Biochemist: The target is the bacterial small ribosomal subunit protein bS16: MLVKIRLMRIGSKKNPFYRIVATDSRSPRDGKFLEILGHYDPRKKPHHVEINTDRVKDWISKGAQPTVRVGRLISELN

The starting nanobody, numbered sequentially along its chain, is: QVQLQESGGGLVQAGGSLRLSCATSTHLSSLVSVAWFRQAPGKEREFVAVLLLVFNITDYANSVKNRFTISRDNAKNTVYLQMNSLKPEDTAVYYCAAGLRFGRYRDPESWDNWGQGTQVTVSS

Computed backbone of the complex, before any changes:
């Protein structure tokens, strides 16, 4: 019910790479996620984002809230 | 408060097409989502289609999938519903709704901003 769609960094500070994940907003301590929804590679030119749109819309239809950072990322692609 | 104005409804024969328009009082970039709902006499308002503007993702009720298409024109601050292969059961008042937050978009109670509606009547 309290699901966020957020970025999870899996690269390093100087070499970042991200997954876009559905996660329970009430579980802050260990970075567990419910589902991987895509990835974001800012190292590519242009920046590369891949999103599973069917899974994103399913989560959002059930009340998931994209974070501000995810919203900004996706709006930059459009 | 977002003001919405639907247009494009009317009488059409089964198998025909109509395009509905939903003009918004604000730039579409200030909205998270726009949806179409419909209400037939004696029935509850039901979900038809949604456009998640930030994601450019669409979703449809099963009953209209592959017949209806939601789209937008950012320059005109307008969202459209193209309705093809219309059936008598599509007869209803069609409402657009706009969201400033993400939510359970298939649920009419999740929406605070509604147009006044436009009548679509499909004759057999």
């Amino acid at each position: 019910m309290l699901v966020k769609i957020r970025l999870m960094r899996i690269g390093s500070k100087k070499n970042p790479f991200y997954r876009i994940v559905a996660t329970d907003s009430r579980s802050p301590r260990d970075g567990k996620f419910l589902e991987i929804l895509g990835h974001y590679d800012p190292r590519k030119k242009p920046h590369h984002v891949e999103i599973n749109t069917d899974r994103v819309k399913d989560w959002i239809s059930k009340g998931a809230q994209p974070t501000v950072r995810v919203g900004r990322l996706i709006s930059e692609l459009n | 408060q977002v003001q919405l104005q639907e247009s494009g409804g009317g009488l059409v024969q089964a198998g025909g097409s109509l395009r509905l328009s939903c003009a918004t009082s604000t730039h579409l970039s200030s909205l998270v989502s726009v949806a179409w709902f419909r209400q037939a006499p004696g029935k509850e308002r039901e979900f038809v289609a949604v456009l998640l503007l930030v994601f450019n993702i669409t979703d449809y009720a099963n009953s209209v999938k592959n017949r209806f298409t939601i789209s937008r024109d950012n320059a005109k601050n307008t969202v459209y519903l193209q309705m093809n292969s219309l059936k008598p059961e599509d007869t209803a008042v069609y409402y657009c709704a706009a969201g400033l937050r993400f939510g359970r978009y298939r649920d009419p109670e999740s929406w605070d901003n509604w147009g006044q509606g436009t009548q679509v009547t499909v004759s057999s």

Structural biologist: All structures and binding effects here are predicted by computation rather than measured at the bench.

Biochemist: The first trial makes the binder substitutions T58S and Y105D. T58 in CDR2 has a backbone hydrogen bond to target K57, while Y105 in CDR3 bonds to K57's backbone and rests against target I60 and S61. Does the pair leave affinity intact?

Structural biologist: No, predicted affinity drops sharply, and no reliable bound arrangement emerges. A short, charged aspartate probably cannot cover I60 as the ring does, though T58S may contribute.

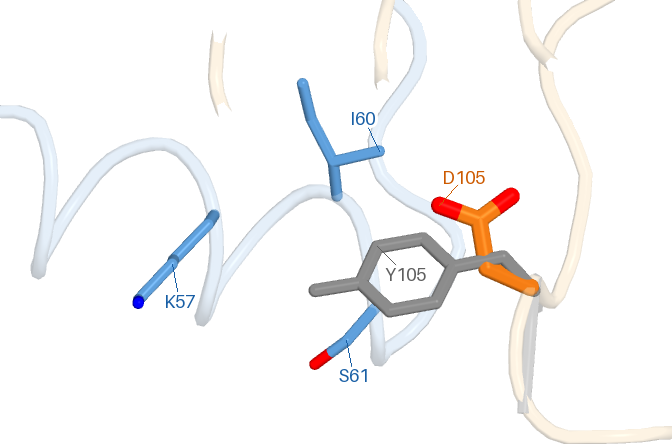
Y105D, laid onto the earlier pose beside target K57, I60 and S61, with the old side chain gray, the new one orange and target residues blue. Throughout, dashed lines are the polar contacts of just the one model drawn; a bond that most other predictions lack is treated as absent in the text.

Biochemist: Binder I57 touches target T53, V56 and K57. Binder F102 lies against target I60 and P66, with a backbone hydrogen bond to Q65. Would I57F with F102Y be worth keeping?

Structural biologist: No, predicted binding declines steeply, and the binder cannot be placed with confidence. Both side chains grow, so crowding is plausible, but this trial cannot say where.

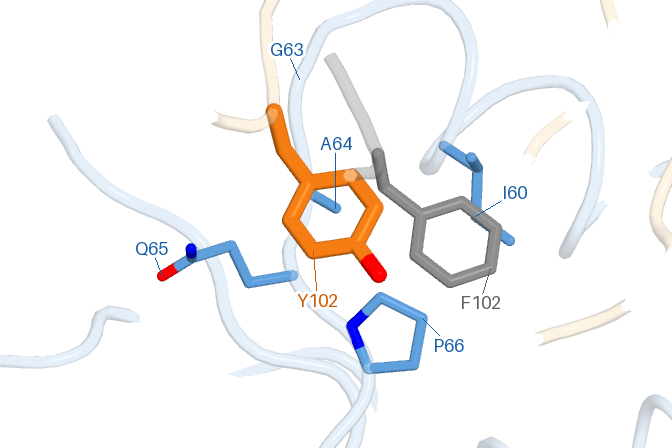
F102Y beside target I60, Q65 and P66.

Biochemist: Binder F55 sits among target V56, I60, P66, V70 and I74. Does F55L improve recognition?

Structural biologist: Yes, modelled recognition improves, and this becomes the parent sequence. Leucine contacts target P66, G71 and I74 and takes over binder V54's backbone hydrogen bond to target N78. V54 also eases off target G71, while binder I57 trades target V56 for I74. A smaller hydrophobic side chain apparently lets the loop settle better against the helix.

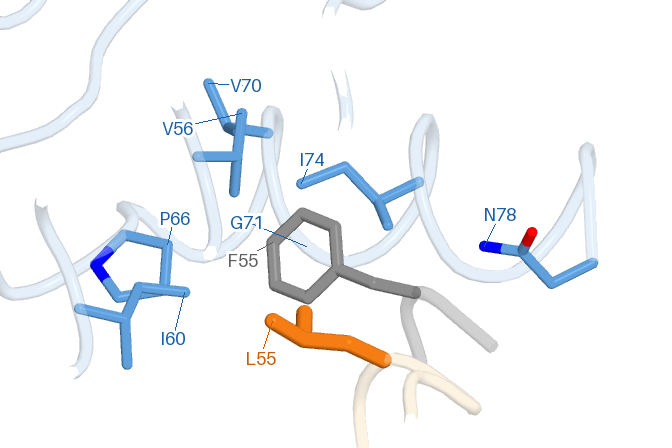
F55L among target I60, P66, G71, I74 and N78.

Biochemist: Binder V54 now only grazes target G71 and S75. Does V54Y leave affinity intact?

Structural biologist: Yes, predicted affinity is about the same, so the parent sequence stays. The tyrosine lies against G71, and binder F102 gains contact with target I60. This peripheral position seems to accept a ring without rewarding it.

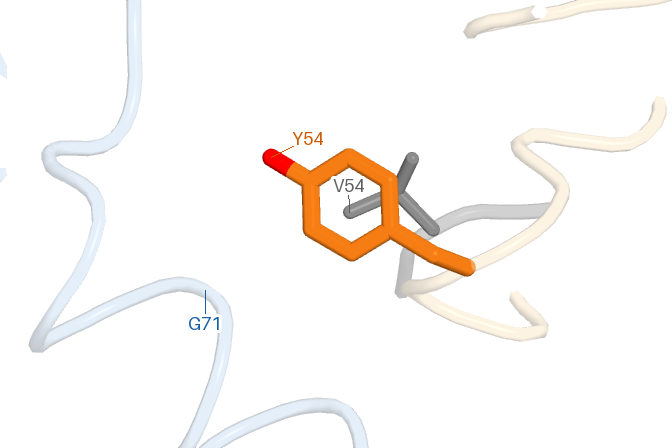
V54Y next to target G71.

Biochemist: Binder L52 touches target I60, and binder N56 rests against target N78, hydrogen bonding to its backbone. If L52V and N56P were adopted, would they be worth keeping?

Structural biologist: No, computed binding declines. V52 makes no lasting contact, probably being too short. P56 has a backbone hydrogen bond to N78 but lacks asparagine's side-chain amide. Binder L55 loses target G71 and N78, and binder F102 its bond to target Q65, although binder Y105 gains a backbone bond with target S61. Either substitution could be responsible.

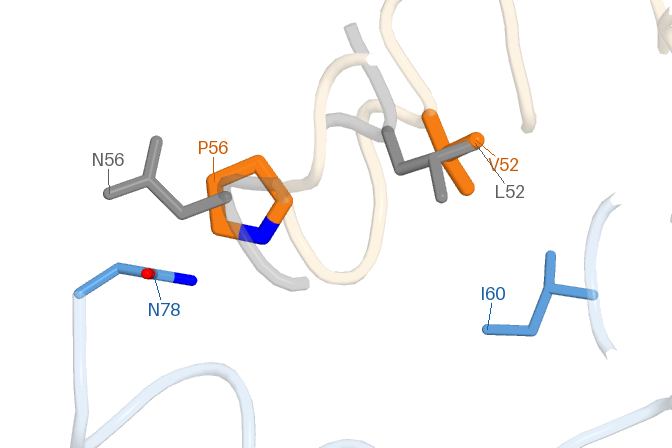
N56P and L52V with target I60 and N78.

Biochemist: The next trial pairs L52N, at that same I60 contact, with D59E, where the binder's aspartate only brushes target K57. Does recognition improve?

Structural biologist: No, predicted recognition is far worse, with no dependable placement of the binder. A polar amide may suit hydrophobic I60 poorly, but I cannot separate that from lengthening the acid at position 59.

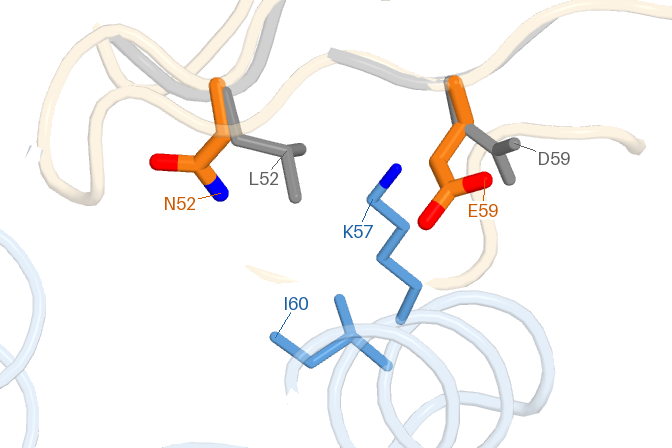
L52N and D59E, laid onto the earlier pose near target K57 and I60.

Biochemist: N56L replaces the binder's amide at target N78, and Y105Q replaces its ring at target K57, I60 and S61. Does affinity survive the pair?

Structural biologist: No, it is predicted to fall heavily, and no convincing complex forms. Leucine's side chain cannot hydrogen bond, and glutamine lacks a broad aromatic face, so both loops may lose their hold.

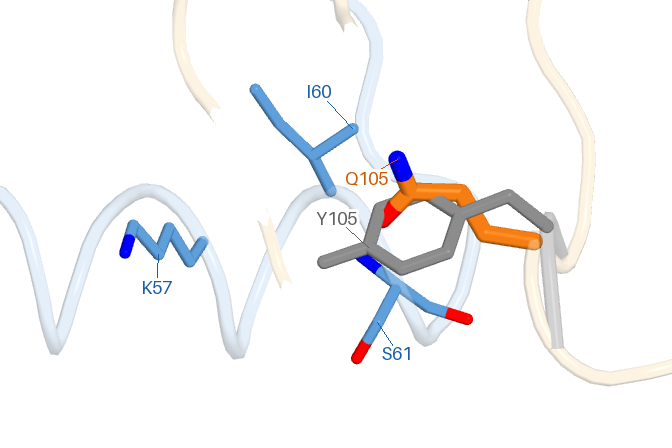
Y105Q, laid onto the earlier pose beside target K57, I60 and S61.

Biochemist: Binder L53 has no persistent target contact, while binder I57 touches target T53, K57 and I74. Would L53P with I57L be worth adopting?

Structural biologist: Yes, predicted binding improves, and both enter the parent sequence. P53 still makes no lasting contact, and L57 keeps only K57. Binder N56 gains a backbone bond to target N78, and binder F102 settles against target I60 and Q65. Meanwhile binder L52 leaves I60, and L55 loses I74 and its N78 bond. Proline restricts the backbone and may favor a useful CDR2 shape, but neither substitution is tested alone.

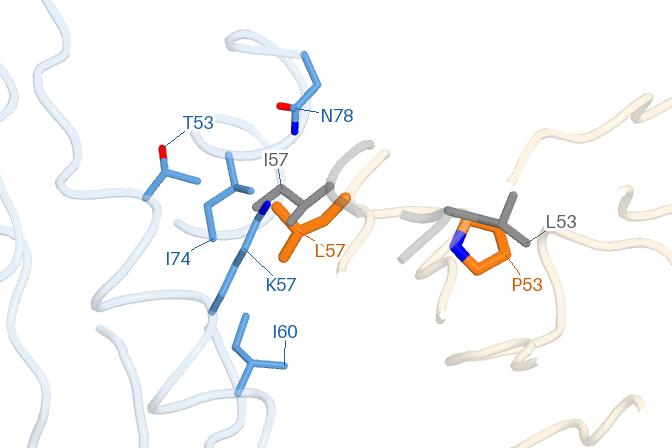
I57L and L53P with target T53, K57, I60, I74 and N78.

Biochemist: Binder F102 now covers target I60, Q65 and P66. Does F102L confer better recognition?

Structural biologist: No, modelled recognition worsens greatly. Leucine still touches I60 and Q65, and makes a backbone hydrogen bond to Q65, but loses P66. Aromatic rings pack well against proline, which suggests that hydrophobicity alone is insufficient here.

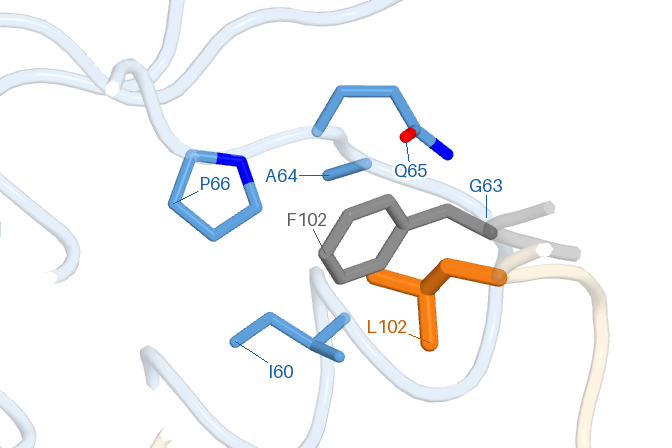
F102L beside target I60, Q65 and P66.

Biochemist: Binder L55 contacts target P66 and G71, and F102 shares P66 while covering I60 and Q65. Do L55Y and F102Y together leave affinity intact?

Structural biologist: No, expected affinity drops sharply. Y55 retains leucine's contacts and adds a backbone bond to target N78, and binder G103 gains one with target G63. However, Y102 holds only Q65. The larger residue at 55 may displace it from I60 and P66.

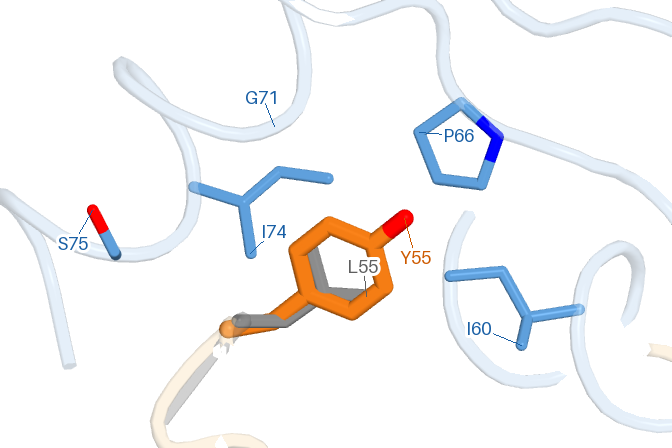
L55Y among target I60, P66, G71, I74 and S75.

Biochemist: Binder V54 just brushes target S75, and F102 remains on target I60, Q65 and P66. Would V54H with F102Y be worth keeping?

Structural biologist: Yes, computed binding improves, and both join the parent sequence. H54 grazes target G71 and S75, and Y102 keeps phenylalanine's partners, so the contacts do not explain the gain. Since tyrosine is acceptable here, I57F and L55Y become likelier causes of the earlier losses involving F102Y.

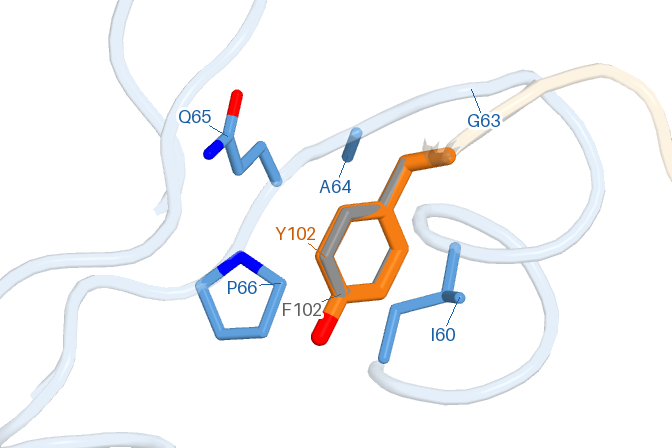
F102Y with target I60, G63, A64, Q65 and P66.

Biochemist: Binder G103 skims the target from I60 to G63. Does G103E improve recognition?

Structural biologist: No, predicted recognition is essentially unaffected, and glycine stays. Glutamate only brushes I60. Binder L52 regains target I60, and L55 and L57 reach target I74, while binder Y105 loses its backbone bond with target S61. These changes may offset each other.

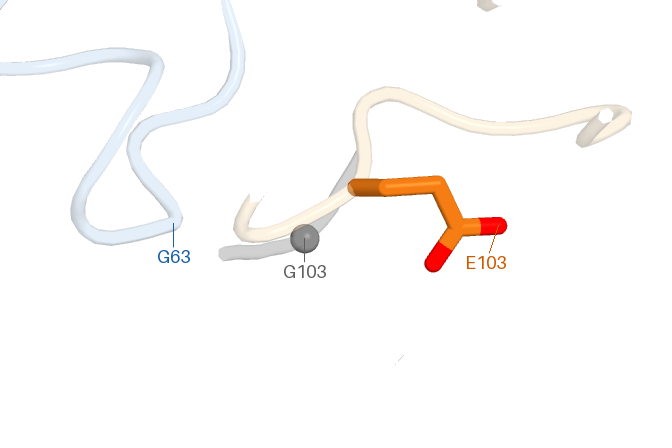
G103E near target G63.

Biochemist: Binder N56 lies against target N78, bonding through both backbone and side chain, and binder R106 hydrogen bonds to target S61. Do N56S and R106Y preserve affinity?

Structural biologist: No, predicted affinity drops. Serine only skims target S75 and N78, and tyrosine touches S61 without the bond. Binder D59 leaves target K57, though binder L52 gains target I60, and L55 and L57 gain target I74. The lost hydrogen bonds probably outweigh that extra packing.

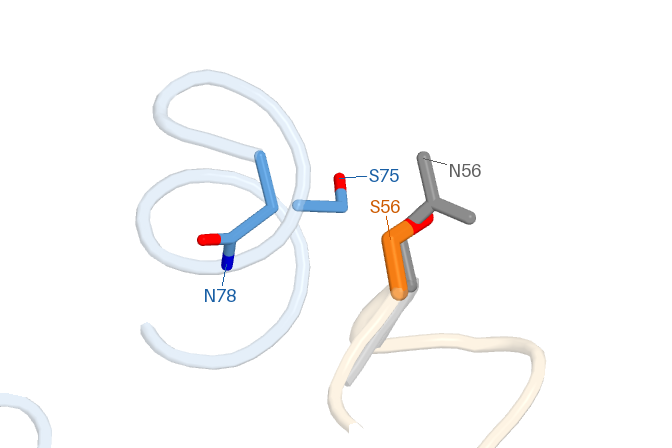
N56S beside target S75 and N78.

Biochemist: Binder D59 rests against target K57. Would D59W be worth keeping alongside R106Y, which again replaces the arginine bonded to target S61?

Structural biologist: No, modelled binding declines. Tryptophan spreads across target K57, I60 and S61, Y106 touches S61, and binder L57 reaches target I74. But arginine's bond is gone, as is binder N56's bond to the backbone of target N78. R106Y is common to this trial and the previous one, making it a suspect without isolating it.

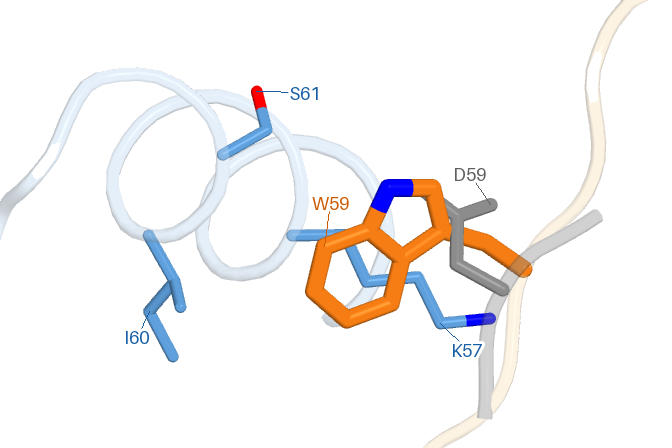
D59W with target K57, I60 and S61.

Biochemist: Binder L57 touches target K57, and binder Y102 covers target I60, Q65 and P66. Does L57Y with Y102F confer improved recognition?

Structural biologist: No, computed recognition is much worse, and the binder shifts. Y57 contacts target K57 and S61, while F102 meets target I60, P66, G71 and I74. Binder L52 and H54 gain contacts, but L55 loses P66 and G71, and N56 its bond to target N78's backbone. Phenylalanine at 102 serves in earlier parent sequences, so bulk at 57 is the likelier cause.

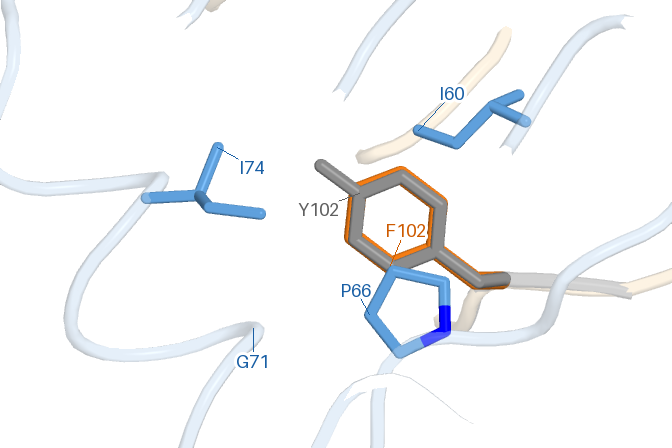
Y102F, with the old binder laid onto the new pose, near target I60, P66, G71 and I74.

Biochemist: Binder T58 bonds through its backbone to target K57. Binder Y105 covers target I60 and S61 and shares a backbone hydrogen bond with S61. Do T58D and Y105K leave affinity intact?

Structural biologist: No, predicted affinity falls steeply, leaving no trustworthy bound structure. Flexible, charged lysine is probably a poor replacement for the ring, like aspartate and glutamine, although each comes with another substitution.

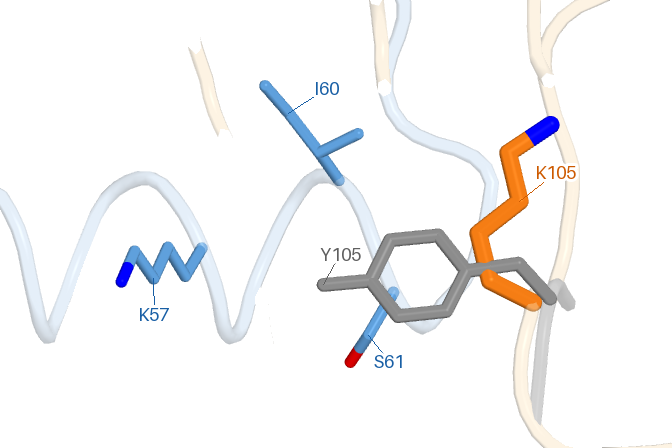
Y105K, laid onto the earlier pose beside target K57, I60 and S61.

Biochemist: Which design is best overall?

Structural biologist: The one carrying L53P, V54H, F55L, I57L and F102Y. It has a confidently modelled interface and is predicted to bind far better than the starting nanobody: QVQLQESGGGLVQAGGSLRLSCATSTHLSSLVSVAWFRQAPGKEREFVAVLLPHLNLTDYANSVKNRFTISRDNAKNTVYLQMNSLKPEDTAVYYCAAGLRYGRYRDPESWDNWGQGTQVTVSS

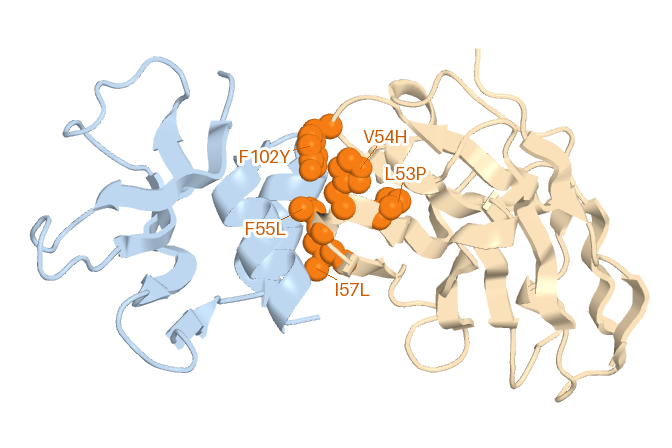
The final complex, with the target pale blue, the binder pale orange and side chains that differ from the start as orange spheres.

Biochemist: What does this target want from a binder?

Structural biologist: In CDR3, the predictions favor an aromatic ring at 102 over target I60, Q65 and P66, and tyrosine at 105 over I60 and S61. Beside them, binder R104 rests against target K62 and R106 hydrogen bonds to S61.

In CDR2, they favor leucine at 55 against target P66 and G71, asparagine at 56 bonding to target N78, and an aliphatic residue at 57, which meets target K57 together with binder T58 and D59. Proline at 53 and histidine at 54 belong to favorable pairs, though their own contributions are unknown, and 54 and 103 tolerate some change.

The predictions argue against leucine at 102 and rings at 55. Less certainly, because the substitutions are paired, they discourage rings at 57, shorter or polar residues at 52, and replacing N56, Y105 or R106. Extra contact alone does not reliably improve predicted binding, particularly when existing ring packing or hydrogen bonds are lost.